Client: The target is the serine-protein kinase RsbW from Peptoniphilaceae: MDNKVYMTIPAKPRFLSLARLAASGICVGVDIDMDTLSDIRLLLTESCNLSFEIGEREAIDIVLMPEDDGIRFSVSGVRKERVDSDESLQITEMIIESLADELTYDEDKIIVYKNFGV

The starting minibinder is: SLSIREELSKSHFRELVAMSRKIFNAVFALAEGDPSENKKYAGLSVEERYAKYQELRAEVLAKFLAL

This is the structural model for those sequences.
Amino acid sequence: MDNKVYMTIPAKPRFLSLARLAASGICVGVDIDMDTLSDIRLLLTESCNLSFEIGEREAIDIVLMPEDDGIRFSVSGVRKERVDSDESLQITEMIIESLADELTYDEDKIIVYKNFGV
Amino acid sequence: SLSIREELSKSHFRELVAMSRKIFNAVFALAEGDPSENKKYAGLSVEERYAKYQELRAEVLAKFLAL
Repeated sequence: MDNKVYMTIPAKPRFLSLARLAASGICVGVDIDMDTLSDIRLLLTESCNLSFEIGEREAIDIVLMPEDDGIRFSVSGVRKERVDSDESLQITEMIIESLADELTYDEDKIIVYKNFGV
Repeated sequence: SLSIREELSKSHFRELVAMSRKIFNAVFALAEGDPSENKKYAGLSVEERYAKYQELRAEVLAKFLAL
């Protein structure tokens, strides 16, 4: 059975609160400190900001993927070539990379992993 | 892109990250049910909080780029 949570939201900031609440809900019952949970929420927000700033999509697809020791998520509309071509996007990507445990790309999706630290 | 990442890790990048955490937590803790409510932003709608977050984030980035 697939434990992934699939969301499609309009590419507007007001709907990003739903994605953050869903990520927080996945962490219920995990022995996770509040700083790590805040980092997961920040990572999701900044990954979506990359998609918003690139501006190639009217809606973004988010997949939340709980794992045994952490959470992985993907955000559509973030192409590495586009990020590499813009210094502001590169700085945002580096903030994400600094706080995340893994950062990769799959076609037009950024994929971020954060360990729960327990 | 690797040289930019290496340069940023050699500068005050950790301060940039710490500031980014601080403004995120200050702006969004209330909206996400955090009991450590930040009263400074308590009256803002979701849209107003996001606009405030983007404003503060832009200020932090501008200070970093000026270094």

Consultant: All structures and binding changes here are computed predictions, not measurements.

Client: What does S1Q/R5L do?

Consultant: It leaves predicted affinity about the same. Neither serine nor glutamine at binder position 1 holds on to the target, and Leu5 gives up only a glancing contact with the target's Met94. The starting design remains the baseline.

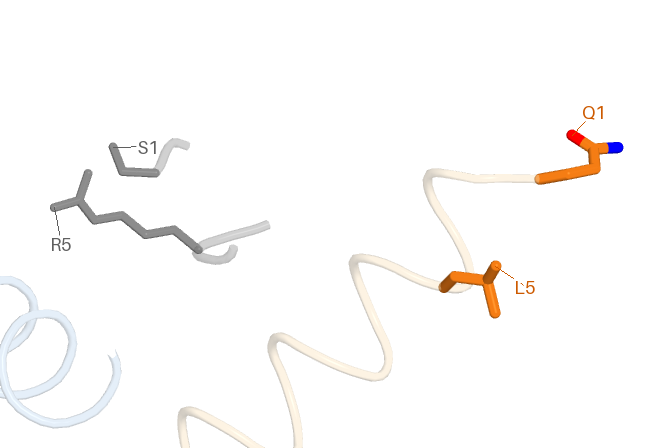
S1Q/R5L, with old side chains gray and new ones orange; target residues, otherwise blue, are too distant to draw. Here and below, any dashes link polar atoms that lie close in one sampled model; the text goes by what most predictions agree on, which may be fewer bonds.

Client: And S1N?

Consultant: It ties by the score and is set aside. Asn1 makes a backbone hydrogen bond to the target's Gln90 and binder Ile4 meets target Ile91, while binder Arg57 loses its salt bridge to target Glu53.

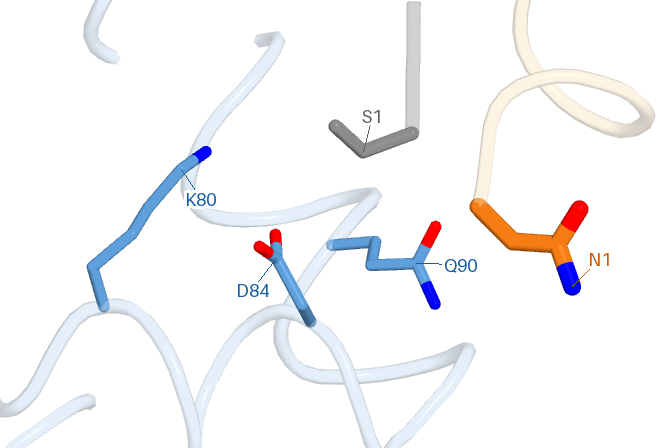
S1N with target Lys80, Asp84 and Gln90.

Client: What about Q54S, in helix 2?

Consultant: No real change is predicted, so Gln54 stays. Serine loses the hydrogen bond to the target's Asn49, which suggests that bond contributes little.

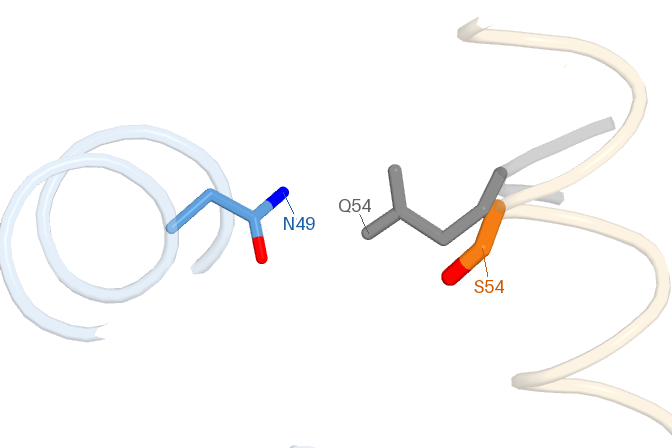
Q54S with target Asn49.

Client: How does R21W/F28D fare in helix 1?

Consultant: It is a predicted loss and is dropped. In the baseline, Arg21 pairs with the target's Asp39 and touches its Leu99, while Phe28 rests on target Arg20. The candidate cannot be placed reliably, so its contacts cannot tell us which edit is responsible.

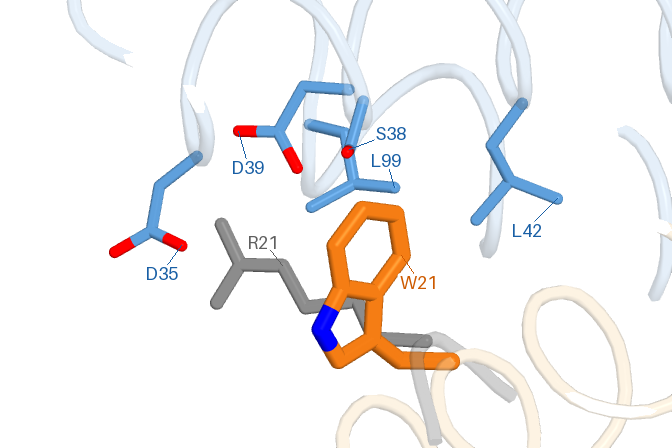
R21W with target Asp39, Leu42 and Leu99.

Client: And F24D/F28G, in the same helix?

Consultant: Predicted stability is about level, and the baseline stands. Phe24 lies against the target's Arg20, Arg41, Leu42 and Thr45. Asp24 keeps the Leu42 contact and forms a salt bridge with Arg20, which Gly28 only grazes. The new charge pair may offset the lost aromatic packing.

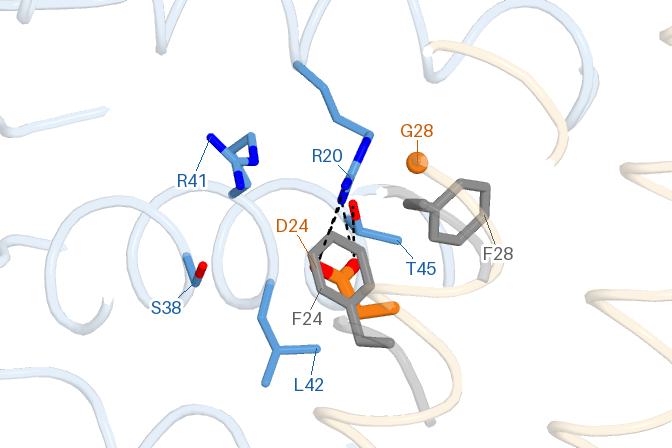
F24D/F28G with target Arg20, Arg41, Leu42 and Thr45.

Client: What happens with R5K?

Consultant: It is neutral by the score and is not kept. In this baseline, the loop's Arg5 only brushes the target's Met94, and lysine finds no lasting partner.

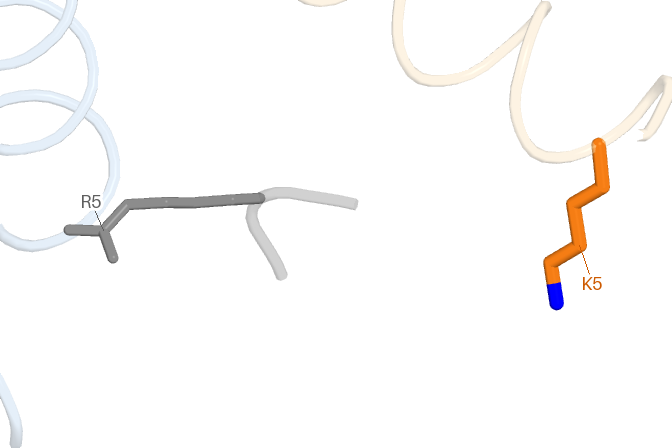
R5K, with no target residue near enough to draw.

Client: And Y50A, in helix 2?

Consultant: It is expected to enhance affinity greatly and becomes the baseline. Tyr50 touches the target's Pro13 and hydrogen-bonds to its Asn49, whereas Ala50 sits against both Pro13 and Arg14. The smaller side chain may let the helices settle more snugly: binder Leu16, Ser20 and Tyr53 gain contacts with target Ile91, Ile95 and Thr45, respectively. In exchange, binder Phe13 leaves target Ile95, and binder Arg21 leaves target Leu99.

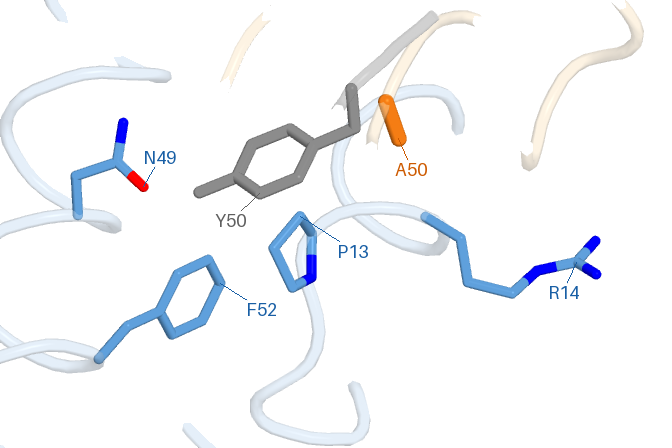
Y50A with target Pro13, Arg14 and Asn49.

Client: What does L30I do in helix 1?

Consultant: Expected affinity hardly moves, so Leu30 stays. Isoleucine loses leucine's packing against the target's Met34, Leu37 and Ser38, and the contacts don't explain why that costs nothing.

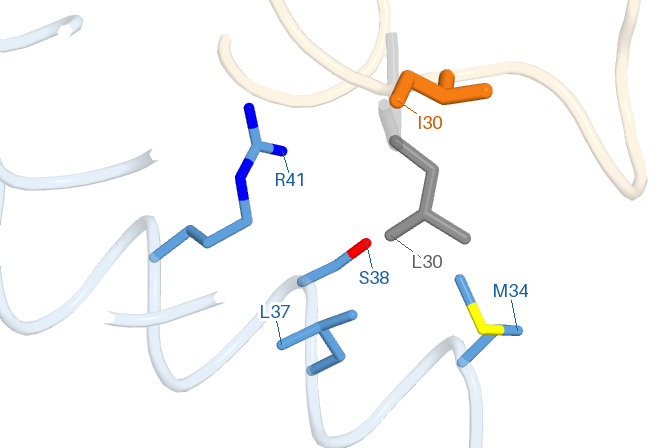
L30I with target Met34, Leu37 and Ser38.

Client: How about D34F/L61I?

Consultant: This is a large predicted gain, and both edits enter the baseline. In the binder's loop, Asp34 has no steady partner, but Phe34 lies against the target's Met34, Leu37 and Arg41, plausibly burying nonpolar surface. In helix 2, Ile61 keeps leucine's contact with target Ile91 and adds Ser88. This candidate does not separate the two contributions.

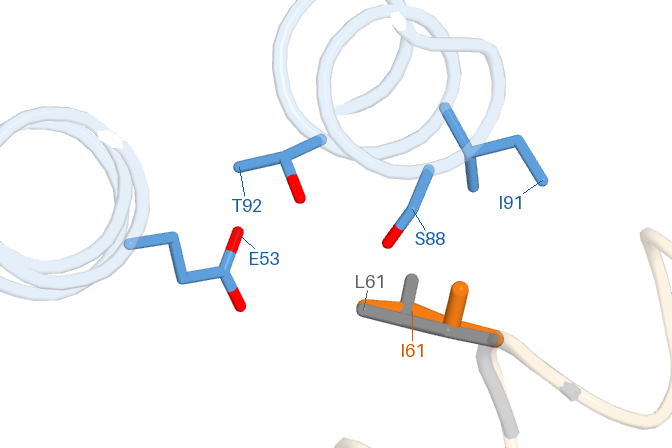
L61I with target Ser88, Ile91 and Thr92.

Client: And F28Y?

Consultant: The score is about even, and Phe28 stays. Either ring rests on the target's Arg20, so the hydroxyl seems to add little, even though binder Glu32 also gains packing against that arginine.

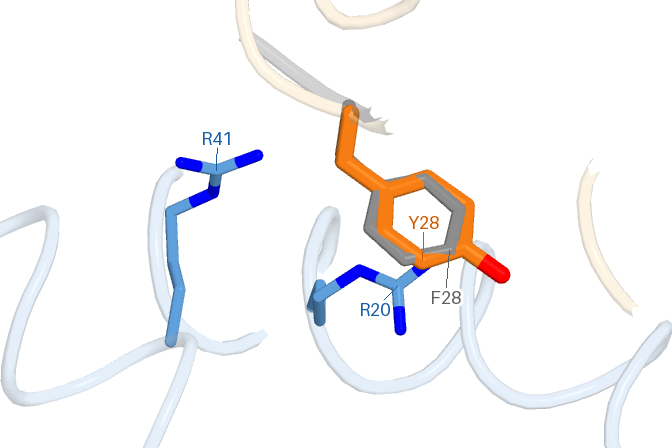
F28Y with target Arg20 and Arg41.

Client: What does R21A do?

Consultant: It is predicted to destabilize the complex severely and is rejected. Ala21 touches the target's Ile95 and Leu99 but cannot replace the salt bridge to its Asp39. The binder shifts, its Phe13 leaving target Met94 and its Leu16 leaving target Ile91 and Ile95. The charge pair probably holds helix 1 in register.

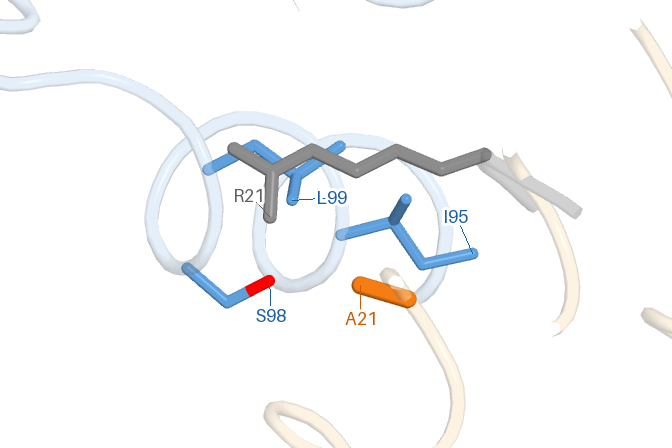
R21A with target Ile95, Ser98 and Leu99.

Client: What about N25E/E47L, one edit in each helix?

Consultant: Neither gain nor loss is predicted, so the baseline holds. Glu25 gives up a hydrogen bond to the target's Ser38, and Leu47 still leans on target Arg14 without glutamate's salt bridge. Both polar links look dispensable.

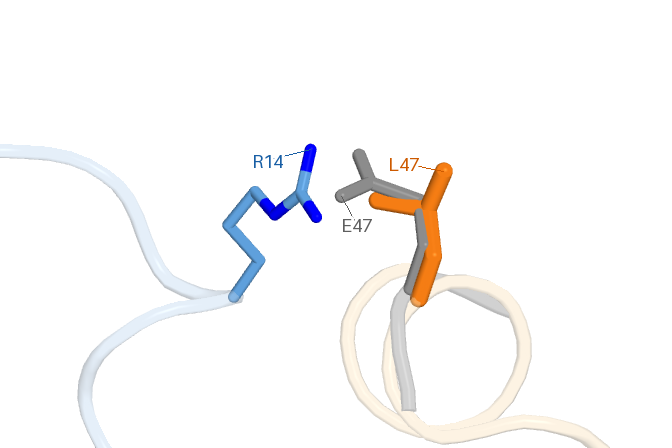
E47L with target Arg14.

Client: And E32Q/Y53L?

Consultant: That candidate is far inferior by the score and is discarded. The loop's Glu32 normally bridges the target's Arg20 and Arg41, while Tyr53 in helix 2 contacts target Thr45 and hydrogen-bonds to Glu46. The edits remove a charge and a hydroxyl-bearing ring. Either could matter, and no dependable bound arrangement emerges to show new contacts.

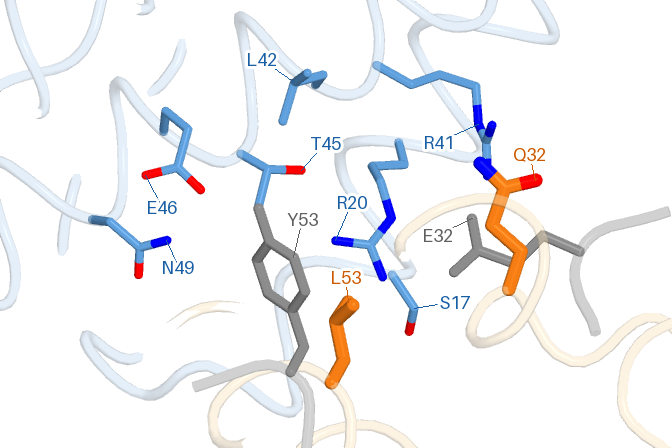
E32Q/Y53L overlaid on the baseline pose, with target Arg20, Arg41, Thr45 and Glu46.

Client: How does L65Q fare, near the end of helix 2?

Consultant: It is expected to reduce affinity sharply, so Leu65 stays. Leucine fits against the target's Glu87, Ser88 and Ile91, and glutamine retains the latter two. That modest difference hardly explains the size of the loss, though a polar amide may be costly to bury against Ile91.

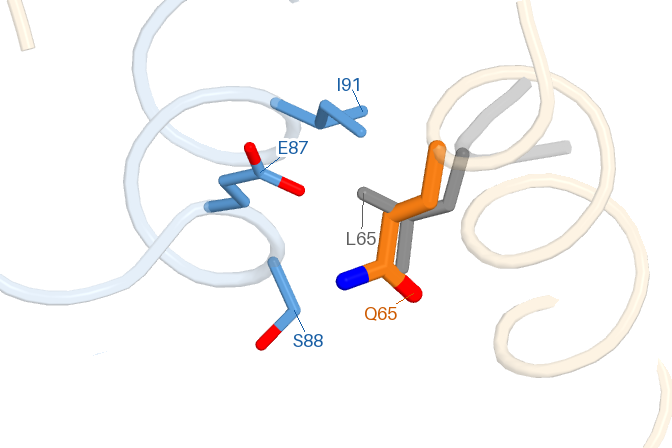
L65Q with target Glu87, Ser88 and Ile91.

Client: And F34G?

Consultant: It is a predicted loss and is not kept. Glycine has no side chain to cover the target's Met34, Leu37 and Arg41, and extra packing by binder Glu32 does not make up for it. This supports a contribution from Phe34 itself, without telling us what Ile61 adds.

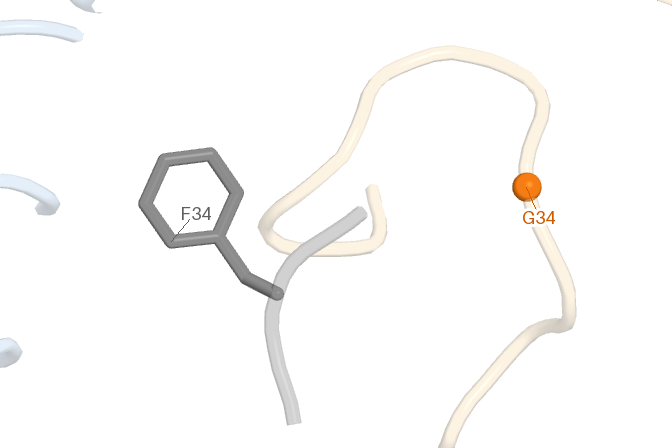
F34G, with no target residue close enough to show.

Client: What about N25D?

Consultant: Modelled affinity is essentially unchanged, and Asn25 stays. The hydrogen bond to the target's Ser38 disappears, as it does with glutamate, again suggesting that it matters little.

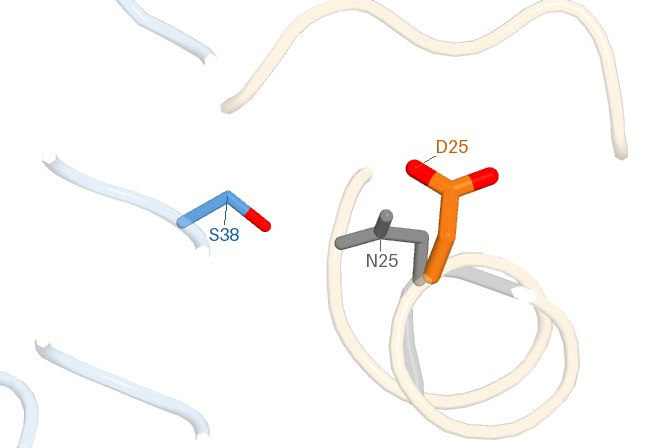
N25D with target Ser38.

Client: What does E7R do in the N-terminal loop?

Consultant: It is predicted to stabilize the complex and joins the baseline. Glu7 has no regular partner, whereas Arg7 forms a salt bridge with the target's Glu87. Reversing the charge may draw the loop in, since binder Ile4 gains packing on target Glu87 and Ile91, and binder Arg5 on target Met94.

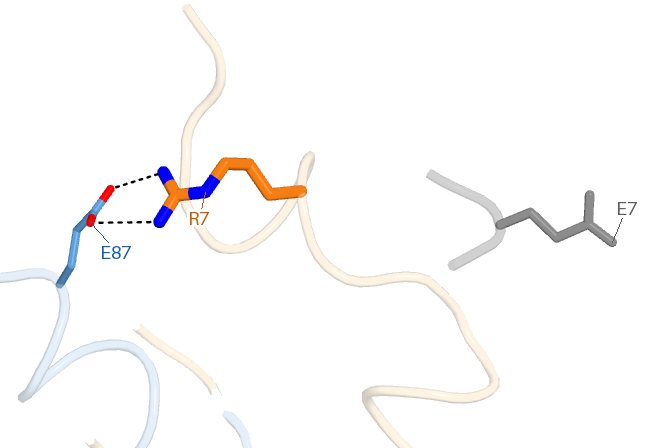
E7R with target Glu87.

Client: And E32Q by itself?

Consultant: It brings a large predicted loss, so Glu32 stays. Glutamine is similar in size but neutral, and both salt bridges to the target's Arg20 and Arg41 vanish. Binder Phe34 also loses target Leu37 and Arg41, which binder Leu30 picks up. The charge appears to anchor this loop, and its removal could account for the E32Q/Y53L result.

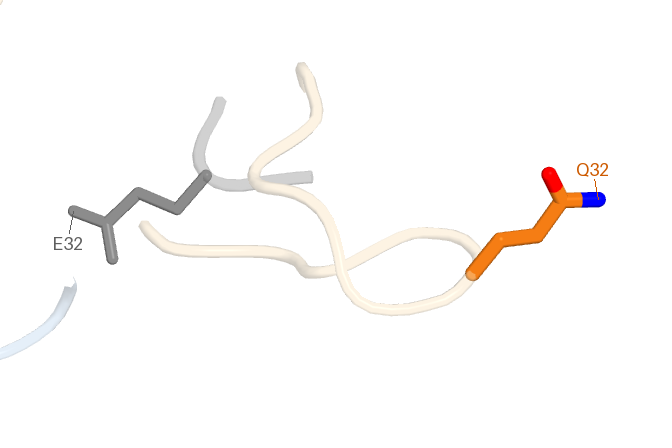
E32Q, with no target residue in drawing range.

Client: How about R5K/R21P?

Consultant: It is far inferior by the score and is dropped. In this baseline, Arg5 pairs with the target's Glu93 and Glu97 and touches its Met94, and lysine keeps none of that. Pro21 loses the bridge to target Asp39 and may distort helix 1. The binder shifts, and its Arg7 parts from target Glu87. R21A makes position 21 a likely cause, but R5K may contribute too, because its earlier tie comes from a baseline without Arg5's salt bridges.

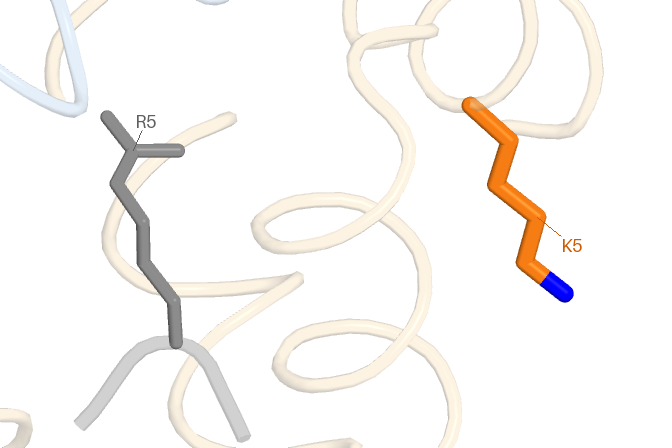
R5K, with no target residue near enough to appear.

Client: Which design ranks highest overall?

Consultant: The one carrying E7R/D34F/Y50A/L61I, which has a confidently predicted interface and is far superior to the start by the score: SLSIRERLSKSHFRELVAMSRKIFNAVFALAEGFPSENKKYAGLSVEERAAKYQELRAEVIAKFLAL

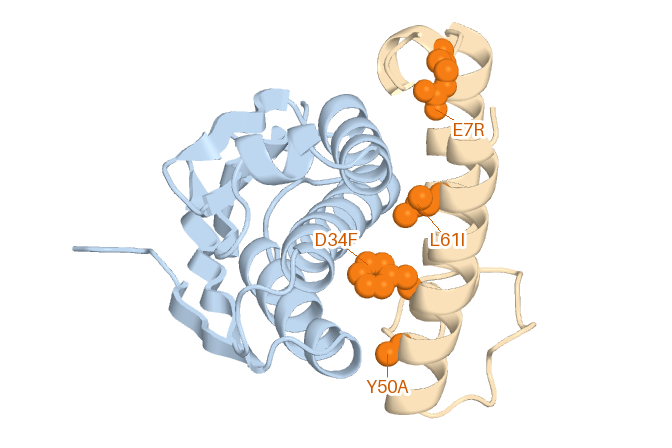
The final complex, with the target pale blue, the binder pale orange and the side chains of E7R/D34F/Y50A/L61I as orange spheres.

Client: So what does this target want from a binder?

Consultant: The predictions favor two charged anchors: Arg21 facing the target's Asp39, and Glu32 facing its Arg20 and Arg41. Arg7 adds a useful pairing with target Glu87. They also favor nonpolar side chains sized to their sites, with a small Ala50 against target Pro13 and Arg14, a broad Phe34 over target Met34 and Leu37, and Leu65 beside target Ile91. Binder Phe13, Leu16, Val17 and Ile61 line the target helix from Ser88 to Leu99, although no candidate isolates their contributions.

The edits to avoid are those that neutralize either anchor, strip the ring from position 34, restore tyrosine at 50 or put a polar amide at 65. Binder positions 1, 25, 30, 47 and 54 tolerate the substitutions tried, so a contact in a model does not always add predicted affinity.